Antibody Fv variants against Arabidopsis thioredoxin H5

The target is thioredoxin H5 from Arabidopsis thaliana: AGEGEVIACHTLEVWNEKVKDANESKKLIVIDFTASWCPPCRFIAPVFAEMAKKFTNVVFFKIDVDELQAVAQEFKVEAMPTFVFMKEGNIIDRVVGAAKDEINEKLMKHGGLVASA

The starting Fv, with its heavy (H:) and light (L:) chains each numbered sequentially, is: VH: QVQLQQSGPRLVRPSQTLSLTCAISGDSISTSKVFWSWIRQSPSRGLEWLGRTYYFFSWKNDYAVSVKSRITVNPDTSRNQFTLQLNSVTPEDTALYYCARMGSKKDDGYFAFDYWGQGTLVTVSS VL: QSALTQPASVSGSPGQSITISCTGTSSDVILLDFASWYQQHPDKAPKVLLYEVSKRPSGVSSRFSGSKSGNTASLTISGLQAEDQADYHCSSFSSSEEVVFGGGTKLTVL

Backbone model:
Amino acid sequence: AGEGEVIACHTLEVWNEKVKDANESKKLIVIDFTASWCPPCRFIAPVFAEMAKKFTNVVFFKIDVDELQAVAQEFKVEAMPTFVFMKEGNIIDRVVGAAKDEINEKLMKHGGLVASA
Amino acid sequence: QVQLQQSGPRLVRPSQTLSLTCAISGDSISTSKVFWSWIRQSPSRGLEWLGRTYYFFSWKNDYAVSVKSRITVNPDTSRNQFTLQLNSVTPEDTALYYCARMGSKKDDGYFAFDYWGQGTLVTVSS
Amino acid sequence: QSALTQPASVSGSPGQSITISCTGTSSDVILLDFASWYQQHPDKAPKVLLYEVSKRPSGVSSRFSGSKSGNTASLTISGLQAEDQADYHCSSFSSSEEVVFGGGTKLTVL
Repeated sequence: AGEGEVIACHTLEVWNEKVKDANESKKLIVIDFTASWCPPCRFIAPVFAEMAKKFTNVVFFKIDVDELQAVAQEFKVEAMPTFVFMKEGNIIDRVVGAAKDEINEKLMKHGGLVASA
Repeated sequence: QVQLQQSGPRLVRPSQTLSLTCAISGDSISTSKVFWSWIRQSPSRGLEWLGRTYYFFSWKNDYAVSVKSRITVNPDTSRNQFTLQLNSVTPEDTALYYCARMGSKKDDGYFAFDYWGQGTLVTVSS
Repeated sequence: QSALTQPASVSGSPGQSITISCTGTSSDVILLDFASWYQQHPDKAPKVLLYEVSKRPSGVSSRFSGSKSGNTASLTISGLQAEDQADYHCSSFSSSEEVVFGGGTKLTVL
């Protein structure tokens, strides 16, 4: 996926490749751990996609917890949705729930940026 | 076919704990992506969601803010049932209590209470 | 106060159509894309009529239909019948992930 888009990782192989590249770029990473059985997850998904368009200096991932259970467990996801903020392989923050203002605050805090539009 | 059968006392004194049980048949309490919920109904507040238990890597609970400090919902996998405990009750807790299942089909995005218990009218009075 | 507002009562004659509204009433977003509707006859538990705004479970008459516009979900009952006389409840989710119910609407069939 190009800059300004949410990258959906459906297999472990794709996830490992993409997260490695993103960590090597030293950009802030935010991961949406989501599920199809989760109404707040459906609500926040288009909001997250708009954030990706605004914070082009941040790498946005989406992981369905049913597809990649081992990854969700590794990141200790206990509720949906959970947004994990990571940089250079280190988890630096998280937001539990469809809390759009909190997600935006943490993007600004850790990404440091003013979106171009 | 899924059936939810409720049991528990109908009269509880103020300051005591209200306890109800919901026995499940035709489904397993451990079914993935299914929420087991308690809902109550009163003339003054209508239907009011109280909380739920569900399995996601471990047993989880979500509780309504209005009762969060007083409520516990526990699964009992060995008896295929779940319980409600509501502490420190007052007459305002008098209501018809229901257990209900919220189903979530993997492909359909189904988010409704599709099966309900028969209801238990609980009166809180001295 | 319920975060979802329904009219307290509505009435209609057999054969007519009626619509019951369910409107979010707080600054927090109610996730009305996930609205559901329940029919409740006296002394009975609620029964689901619609989920995800307009989807009908198997066994529910096509006389029940649903829609959403802005911050309002609507239940329409066409071809009213005497047995439609009941209480109707809408439900959805708050942005804080709680399940919310409307105050309920008593439908009288004249």

Every structure and every effect on binding described here is computed rather than measured.

The first candidate is H:Phe35Asn/L:Glu97Asn. H:Phe35 in CDR-H1 rests against Trp37 (target residues carry no prefix), and L:Glu97 in CDR-L3 against Pro40. When you put this pair into the binder, predicted affinity rises, and it becomes the working design. H:Asn35 makes no lasting contact, L:Asn97 stays on Pro40, and H:Ser104 leaves Trp37. Less crowding near the tryptophan or less charge against the proline could be responsible, but the two cannot be separated here.

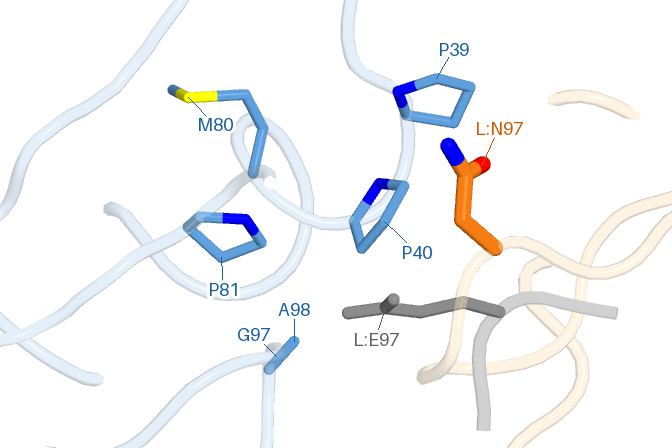
L:Glu97Asn near Pro40, Met80 and Ala98, with the old side chain gray, the new one orange and target residues blue. The close-ups each come from a single predicted structure, whose polar contacts are dashed; the description keeps to bonds found in a majority of the models.

H:Phe111Tyr/L:Phe34Tyr adds a hydroxyl to each of two rings. H:Phe111 in CDR-H3 touches Trp37, Pro39 and Arg42, while L:Phe34 in CDR-L1 touches Pro39 and Arg42. The predicted call is worse. Both tyrosines keep those partners and H:Tyr111 hydrogen-bonds to Arg42, but the pose shifts and H:Phe56 loses Glu78. Accommodating the hydroxyls may cost more than the new bond returns.

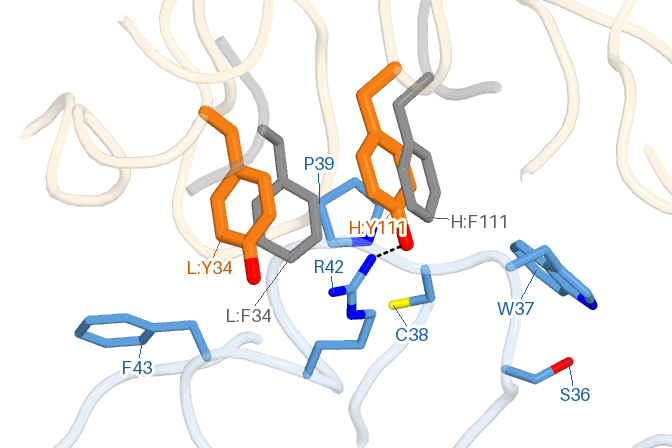
H:Phe111Tyr/L:Phe34Tyr beside the target's Trp37, Pro39, Arg42 and Phe43.

L:Leu31Phe enlarges a CDR-L1 side chain that lies against Pro39, Pro40 and Phe43, a helical stretch of the target. After this substitution, the binder is predicted to bind far more loosely. No reliable pose emerges, so there are no new contacts to read. My guess is that a rigid ring cannot fit where the leucine does.

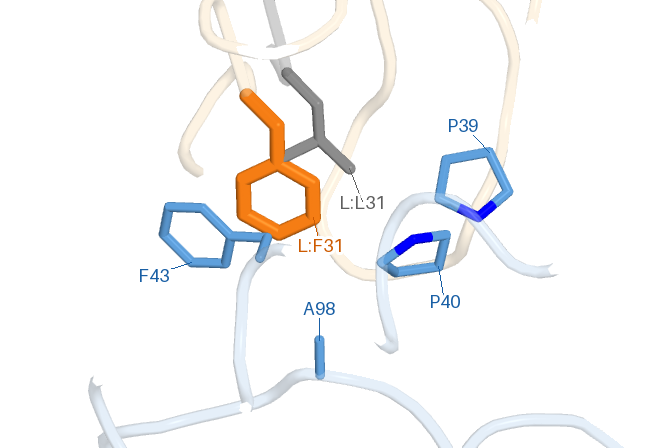
L:Leu31Phe with the target's Pro39, Pro40, Phe43 and Ala98.

H:Phe111Asn/L:Phe93Tyr changes the CDR-H3 ring spanning Trp37, Pro39 and Arg42, along with a CDR-L3 ring on Pro39. With both in place, this is predicted to be a poorer binder than the working design. H:Asn111 reaches only Pro39, L:Tyr93 stays on that proline, and H:Tyr110 gains a hydrogen bond to the Trp37 backbone. A small amide probably covers too little surface, though the added hydroxyl may also contribute.

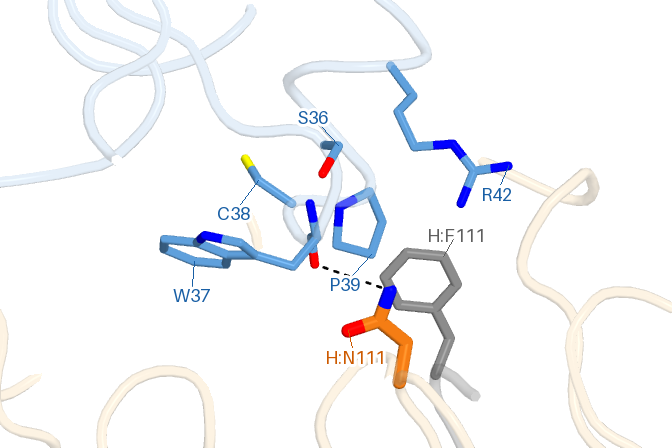
H:Phe111Asn beside the target's Trp37, Pro39 and Arg42.

In H:Phe56Lys/H:Phe111Leu, that same CDR-H3 ring goes together with a CDR-H2 ring that contacts Trp37, Val65, Val77, Glu78 and Met80. The computed verdict is that binding worsens. In a shifted pose, H:Lys56 hydrogen-bonds to Ser36, touches Asp66 and forms a salt bridge with Asp64. H:Leu111 keeps Trp37 and Pro39, but both it and L:Phe34 lose Arg42. The new polar contacts, which must compete with water, may not repay the lost aromatic packing.

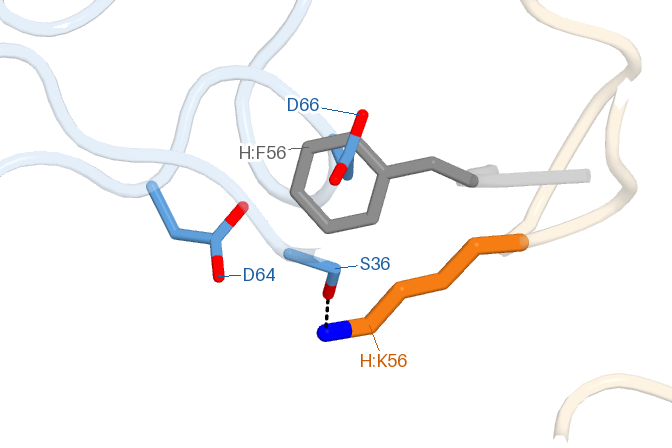
H:Phe56Lys near the target's Ser36, Asp64 and Asp66, with the old binder laid onto the new pose.

L:Phe34Gly removes the CDR-L1 side chain that meets Pro39 and Arg42. Relative to the working design, it makes a better predicted binder, and it is carried forward. L:Gly34 only grazes Phe43, but the Fv settles differently. H:Tyr54 meets Trp37 as H:Lys33 leaves it, H:Phe56 and H:Phe57 reach Asp66, and H:Phe56 gives up Val65 and Glu78. Since glycine offers so little itself, I suspect the ring was obstructing a more favorable seating.

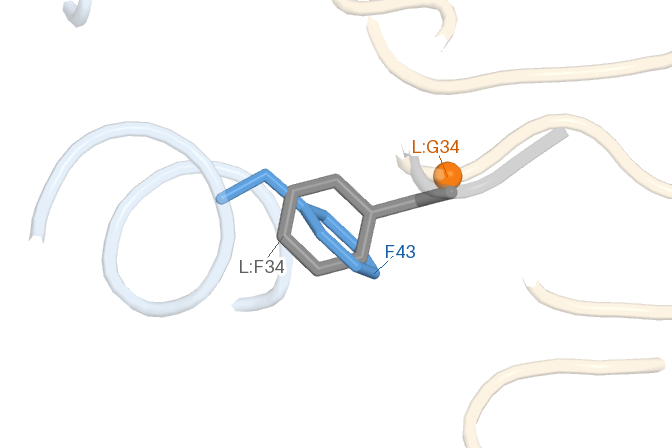
L:Phe34Gly near the target's Phe43, with the old binder laid onto the new pose.

H:Asn35Phe/L:Ser95Leu restores the CDR-H1 ring where asparagine has no stable partner, and replaces a CDR-L3 serine that sits against Ala98 and hydrogen-bonds to it, backbone to backbone. When you put these in, predicted affinity falls. H:Phe35 regains Trp37, and L:Leu95 keeps the backbone bond while also reaching Ala99. However, the pose moves, and H:Phe56 and H:Phe57 come off Asp66. Extra bulk at either site may gain local contact at the expense of the overall fit.

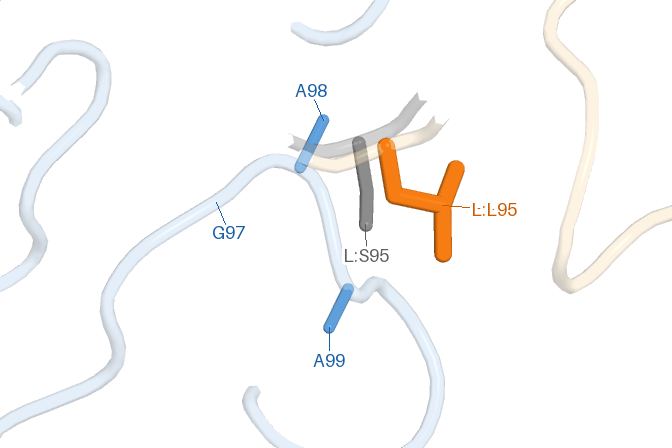
L:Ser95Leu along the target's Gly97, Ala98 and Ala99.

H:Phe56Ser/L:Gly34Lys trims the ring now lying on Trp37 and Asp66, and puts a long cation where glycine skims Phe43. Here the predicted call is much worse. The complex cannot be placed with confidence, so contacts offer no explanation. Lysine might refill the space beside the helix and repel Arg42, while serine might leave Trp37 poorly covered.

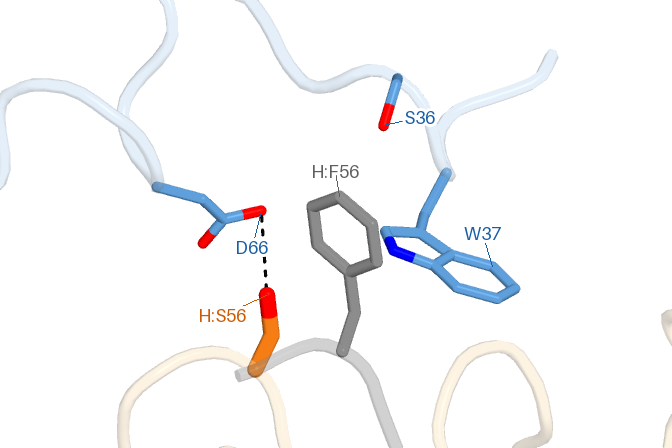
H:Phe56Ser with the target's Ser36, Trp37 and Asp66.

H:Phe111Asp/L:Leu31Asp puts carboxylates at two nonpolar positions. In the working design, H:Phe111 touches Pro39, Arg42 and Phe43, and L:Leu31 touches Pro40, Phe43 and Ala98. After these substitutions, the binder is expected to bind far more loosely. The pose shifts, with H:Asp111 keeping Pro39 and forming a salt bridge to Arg42, while L:Asp31 finds no steady partner. The prolines and Phe43 offer a charge nothing in exchange for its water, and the ion pair apparently cannot compensate.

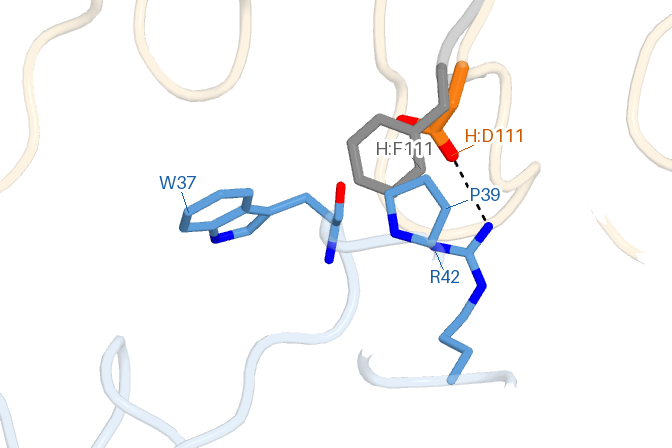
H:Phe111Asp near the target's Trp37, Pro39 and Arg42, with the old binder laid onto the new pose.

H:Phe111Leu/L:Glu52Met replaces the ring over Pro39, Arg42 and Phe43, and a CDR-L2 glutamate that touches Phe43 and forms a salt bridge with Arg42. This candidate is predicted to be a poorer binder than the working design. Both new side chains contact only Phe43. Nonpolar character alone seems insufficient, since the ring's reach and the charge pairing are both gone, and either loss could matter.

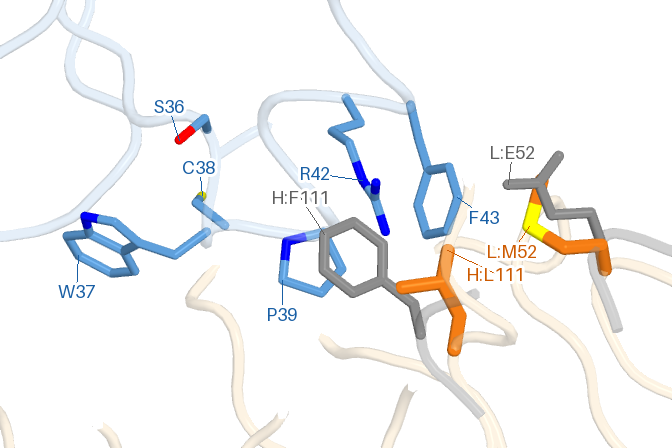
H:Phe111Leu/L:Glu52Met beside the target's Pro39, Arg42 and Phe43.

L:Phe93Leu changes only the CDR-L3 ring lying against Pro39 and Phe43. The computed verdict is that binding worsens sharply. L:Leu93 keeps Pro39 but exchanges Phe43 for Pro40. Across the interface, H:Phe56 and H:Phe57 leave Asp66, and H:Phe56 picks up Val65 and Met80. A flat ring probably bridges Pro39 and Phe43, a helical turn apart, in a way that leucine cannot.

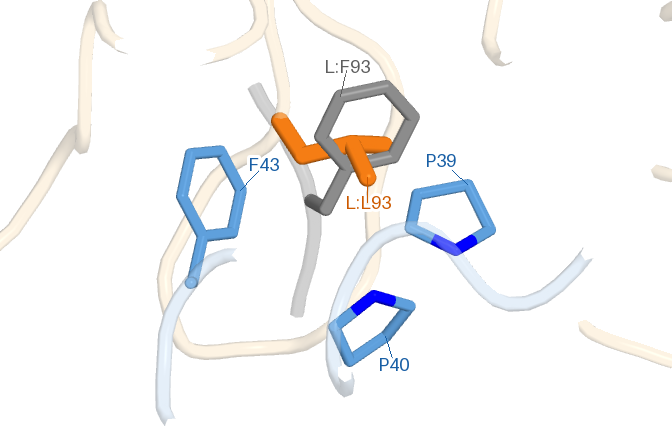
L:Phe93Leu with the target's Pro39, Pro40 and Phe43.

H:Phe57Arg/L:Ser95Trp alters the CDR-H2 ring on Asp66 and the serine whose backbone pairs with Ala98. Relative to the working design, it makes a poorer predicted binder. The pose changes, H:Arg57 lies against Gln73 instead of pairing with Asp66, and H:Lys60 loses its salt bridge to that aspartate. L:Trp95 touches Ala98 and Ala99 but lacks the backbone bond. The larger side chains may be pulling these polar interactions out of register.

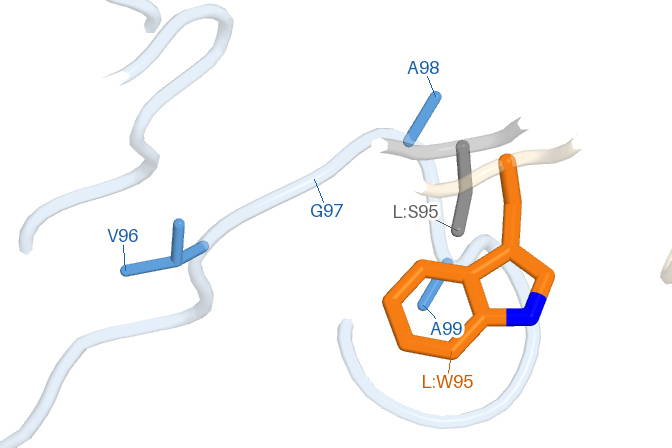
L:Ser95Trp along the target's Val96, Gly97, Ala98 and Ala99.

H:Phe56His/H:Phe57His exchanges neighboring CDR-H2 rings, both touching Asp66 and the first also Trp37. When you put the histidines in, predicted affinity rises, and this becomes the working design. H:His56 trades its former contacts for a hydrogen bond to Ser36, H:His57 stays on Asp66, and L:Leu31 slips off Phe43. Compact polar rings plausibly suit these serine- and aspartate-bearing loops, though neither substitution can take the credit alone.

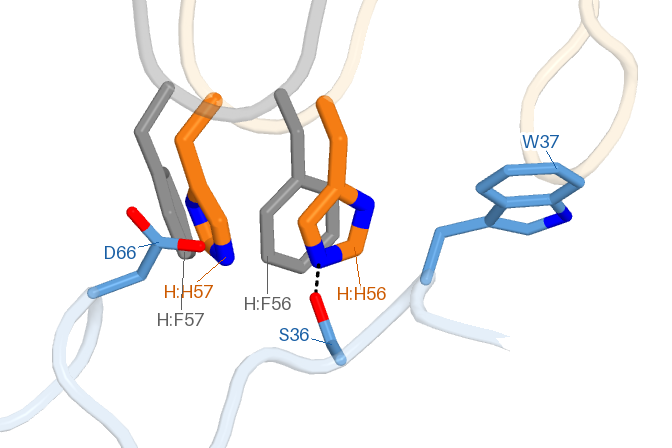
H:Phe56His/H:Phe57His beside the target's Ser36, Trp37 and Asp66.

L:Leu31Asp now comes on its own, at a leucine whose remaining partner is Pro40. After this substitution, the binder is predicted to bind far more loosely. There is no trustworthy pose to inspect. Taken with the phenylalanine variant, the result suggests that this position needs both nonpolar character and moderate size.

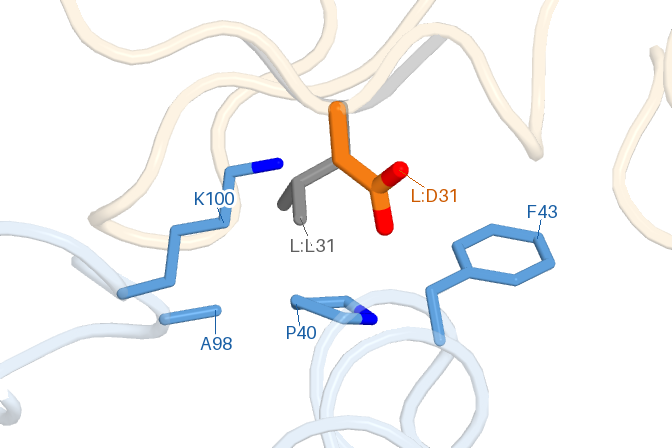
L:Leu31Asp with the target's Pro40, Phe43, Ala98 and Lys100.

H:Tyr54Phe/L:Ser95Asp takes the hydroxyl off a CDR-H2 ring on Trp37 and puts a charge in place of the serine paired with Ala98. The result is predicted to be a poorer binder than the working design. H:Phe54 keeps Trp37, while L:Asp95 touches Gly97 and Ala98 without the backbone bond. L:Asp28 loses Ala99 and its hydrogen bond to the Lys100 backbone, and H:Phe111 loses Phe43. The carboxylate may unsettle the fit along this loop, although the missing hydroxyl could also matter.

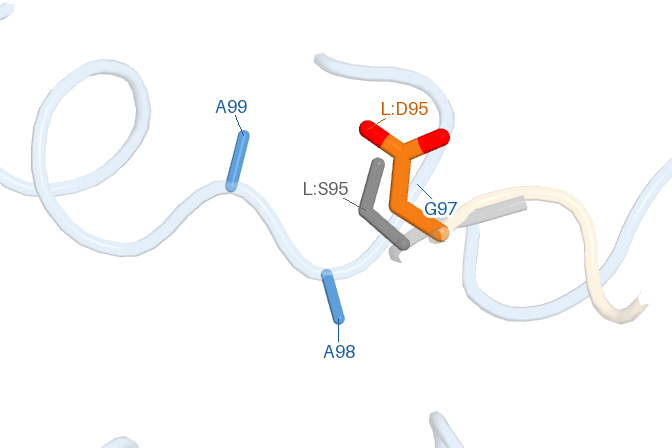
L:Ser95Asp along the target's Gly97, Ala98 and Ala99.

The best design of the series carries H:Phe35Asn/H:Phe56His/H:Phe57His/L:Phe34Gly/L:Glu97Asn. It is predicted to bind far better than the start, and its interface is modelled with moderate confidence. Its sequence is: VH: QVQLQQSGPRLVRPSQTLSLTCAISGDSISTSKVNWSWIRQSPSRGLEWLGRTYYHHSWKNDYAVSVKSRITVNPDTSRNQFTLQLNSVTPEDTALYYCARMGSKKDDGYFAFDYWGQGTLVTVSS VL: QSALTQPASVSGSPGQSITISCTGTSSDVILLDGASWYQQHPDKAPKVLLYEVSKRPSGVSSRFSGSKSGNTASLTISGLQAEDQADYHCSSFSSSNEVVFGGGTKLTVL

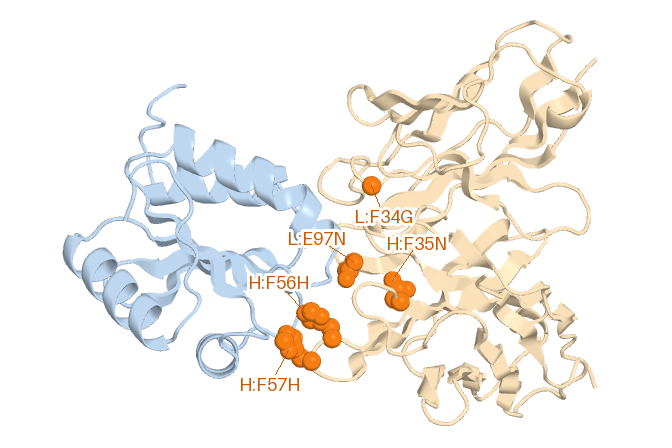
The whole final complex, with the target pale blue, the binder pale orange and the side chains that differ from the start as orange spheres.

The predictions favor a binder that covers the target's Pro39, Pro40 and Phe43 with well-fitted nonpolar side chains. Single substitutions make the clearest case for leucine at L:31 and phenylalanine at L:93, and for glycine over phenylalanine at L:34. Phenylalanine also appears preferred at H:111, where it reaches from Trp37 to Phe43, as does glutamate at L:52 opposite Arg42, though both were only ever changed in pairs.

Around that core, the favored design is more polar. H:Tyr54 lies on Trp37, histidines at H:56 and H:57 face Ser36 and Asp66, H:Lys60 pairs with Asp66, and asparagines occupy H:35 and L:97. A small serine at L:95 bonds to the Ala98 backbone, and L:Asp28 to the backbone from Lys100 to Glu102, despite the nearby acidic side chains.

The predictions argue against a carboxylate or a bulky ring at L:31 and an aliphatic replacement at L:93. Less directly, they disfavor added hydroxyls on the core rings, smaller residues at H:111, and bulk or charge at L:34 and L:95. They favor preserving the overall fit over gaining a hydrogen bond or salt bridge at its expense.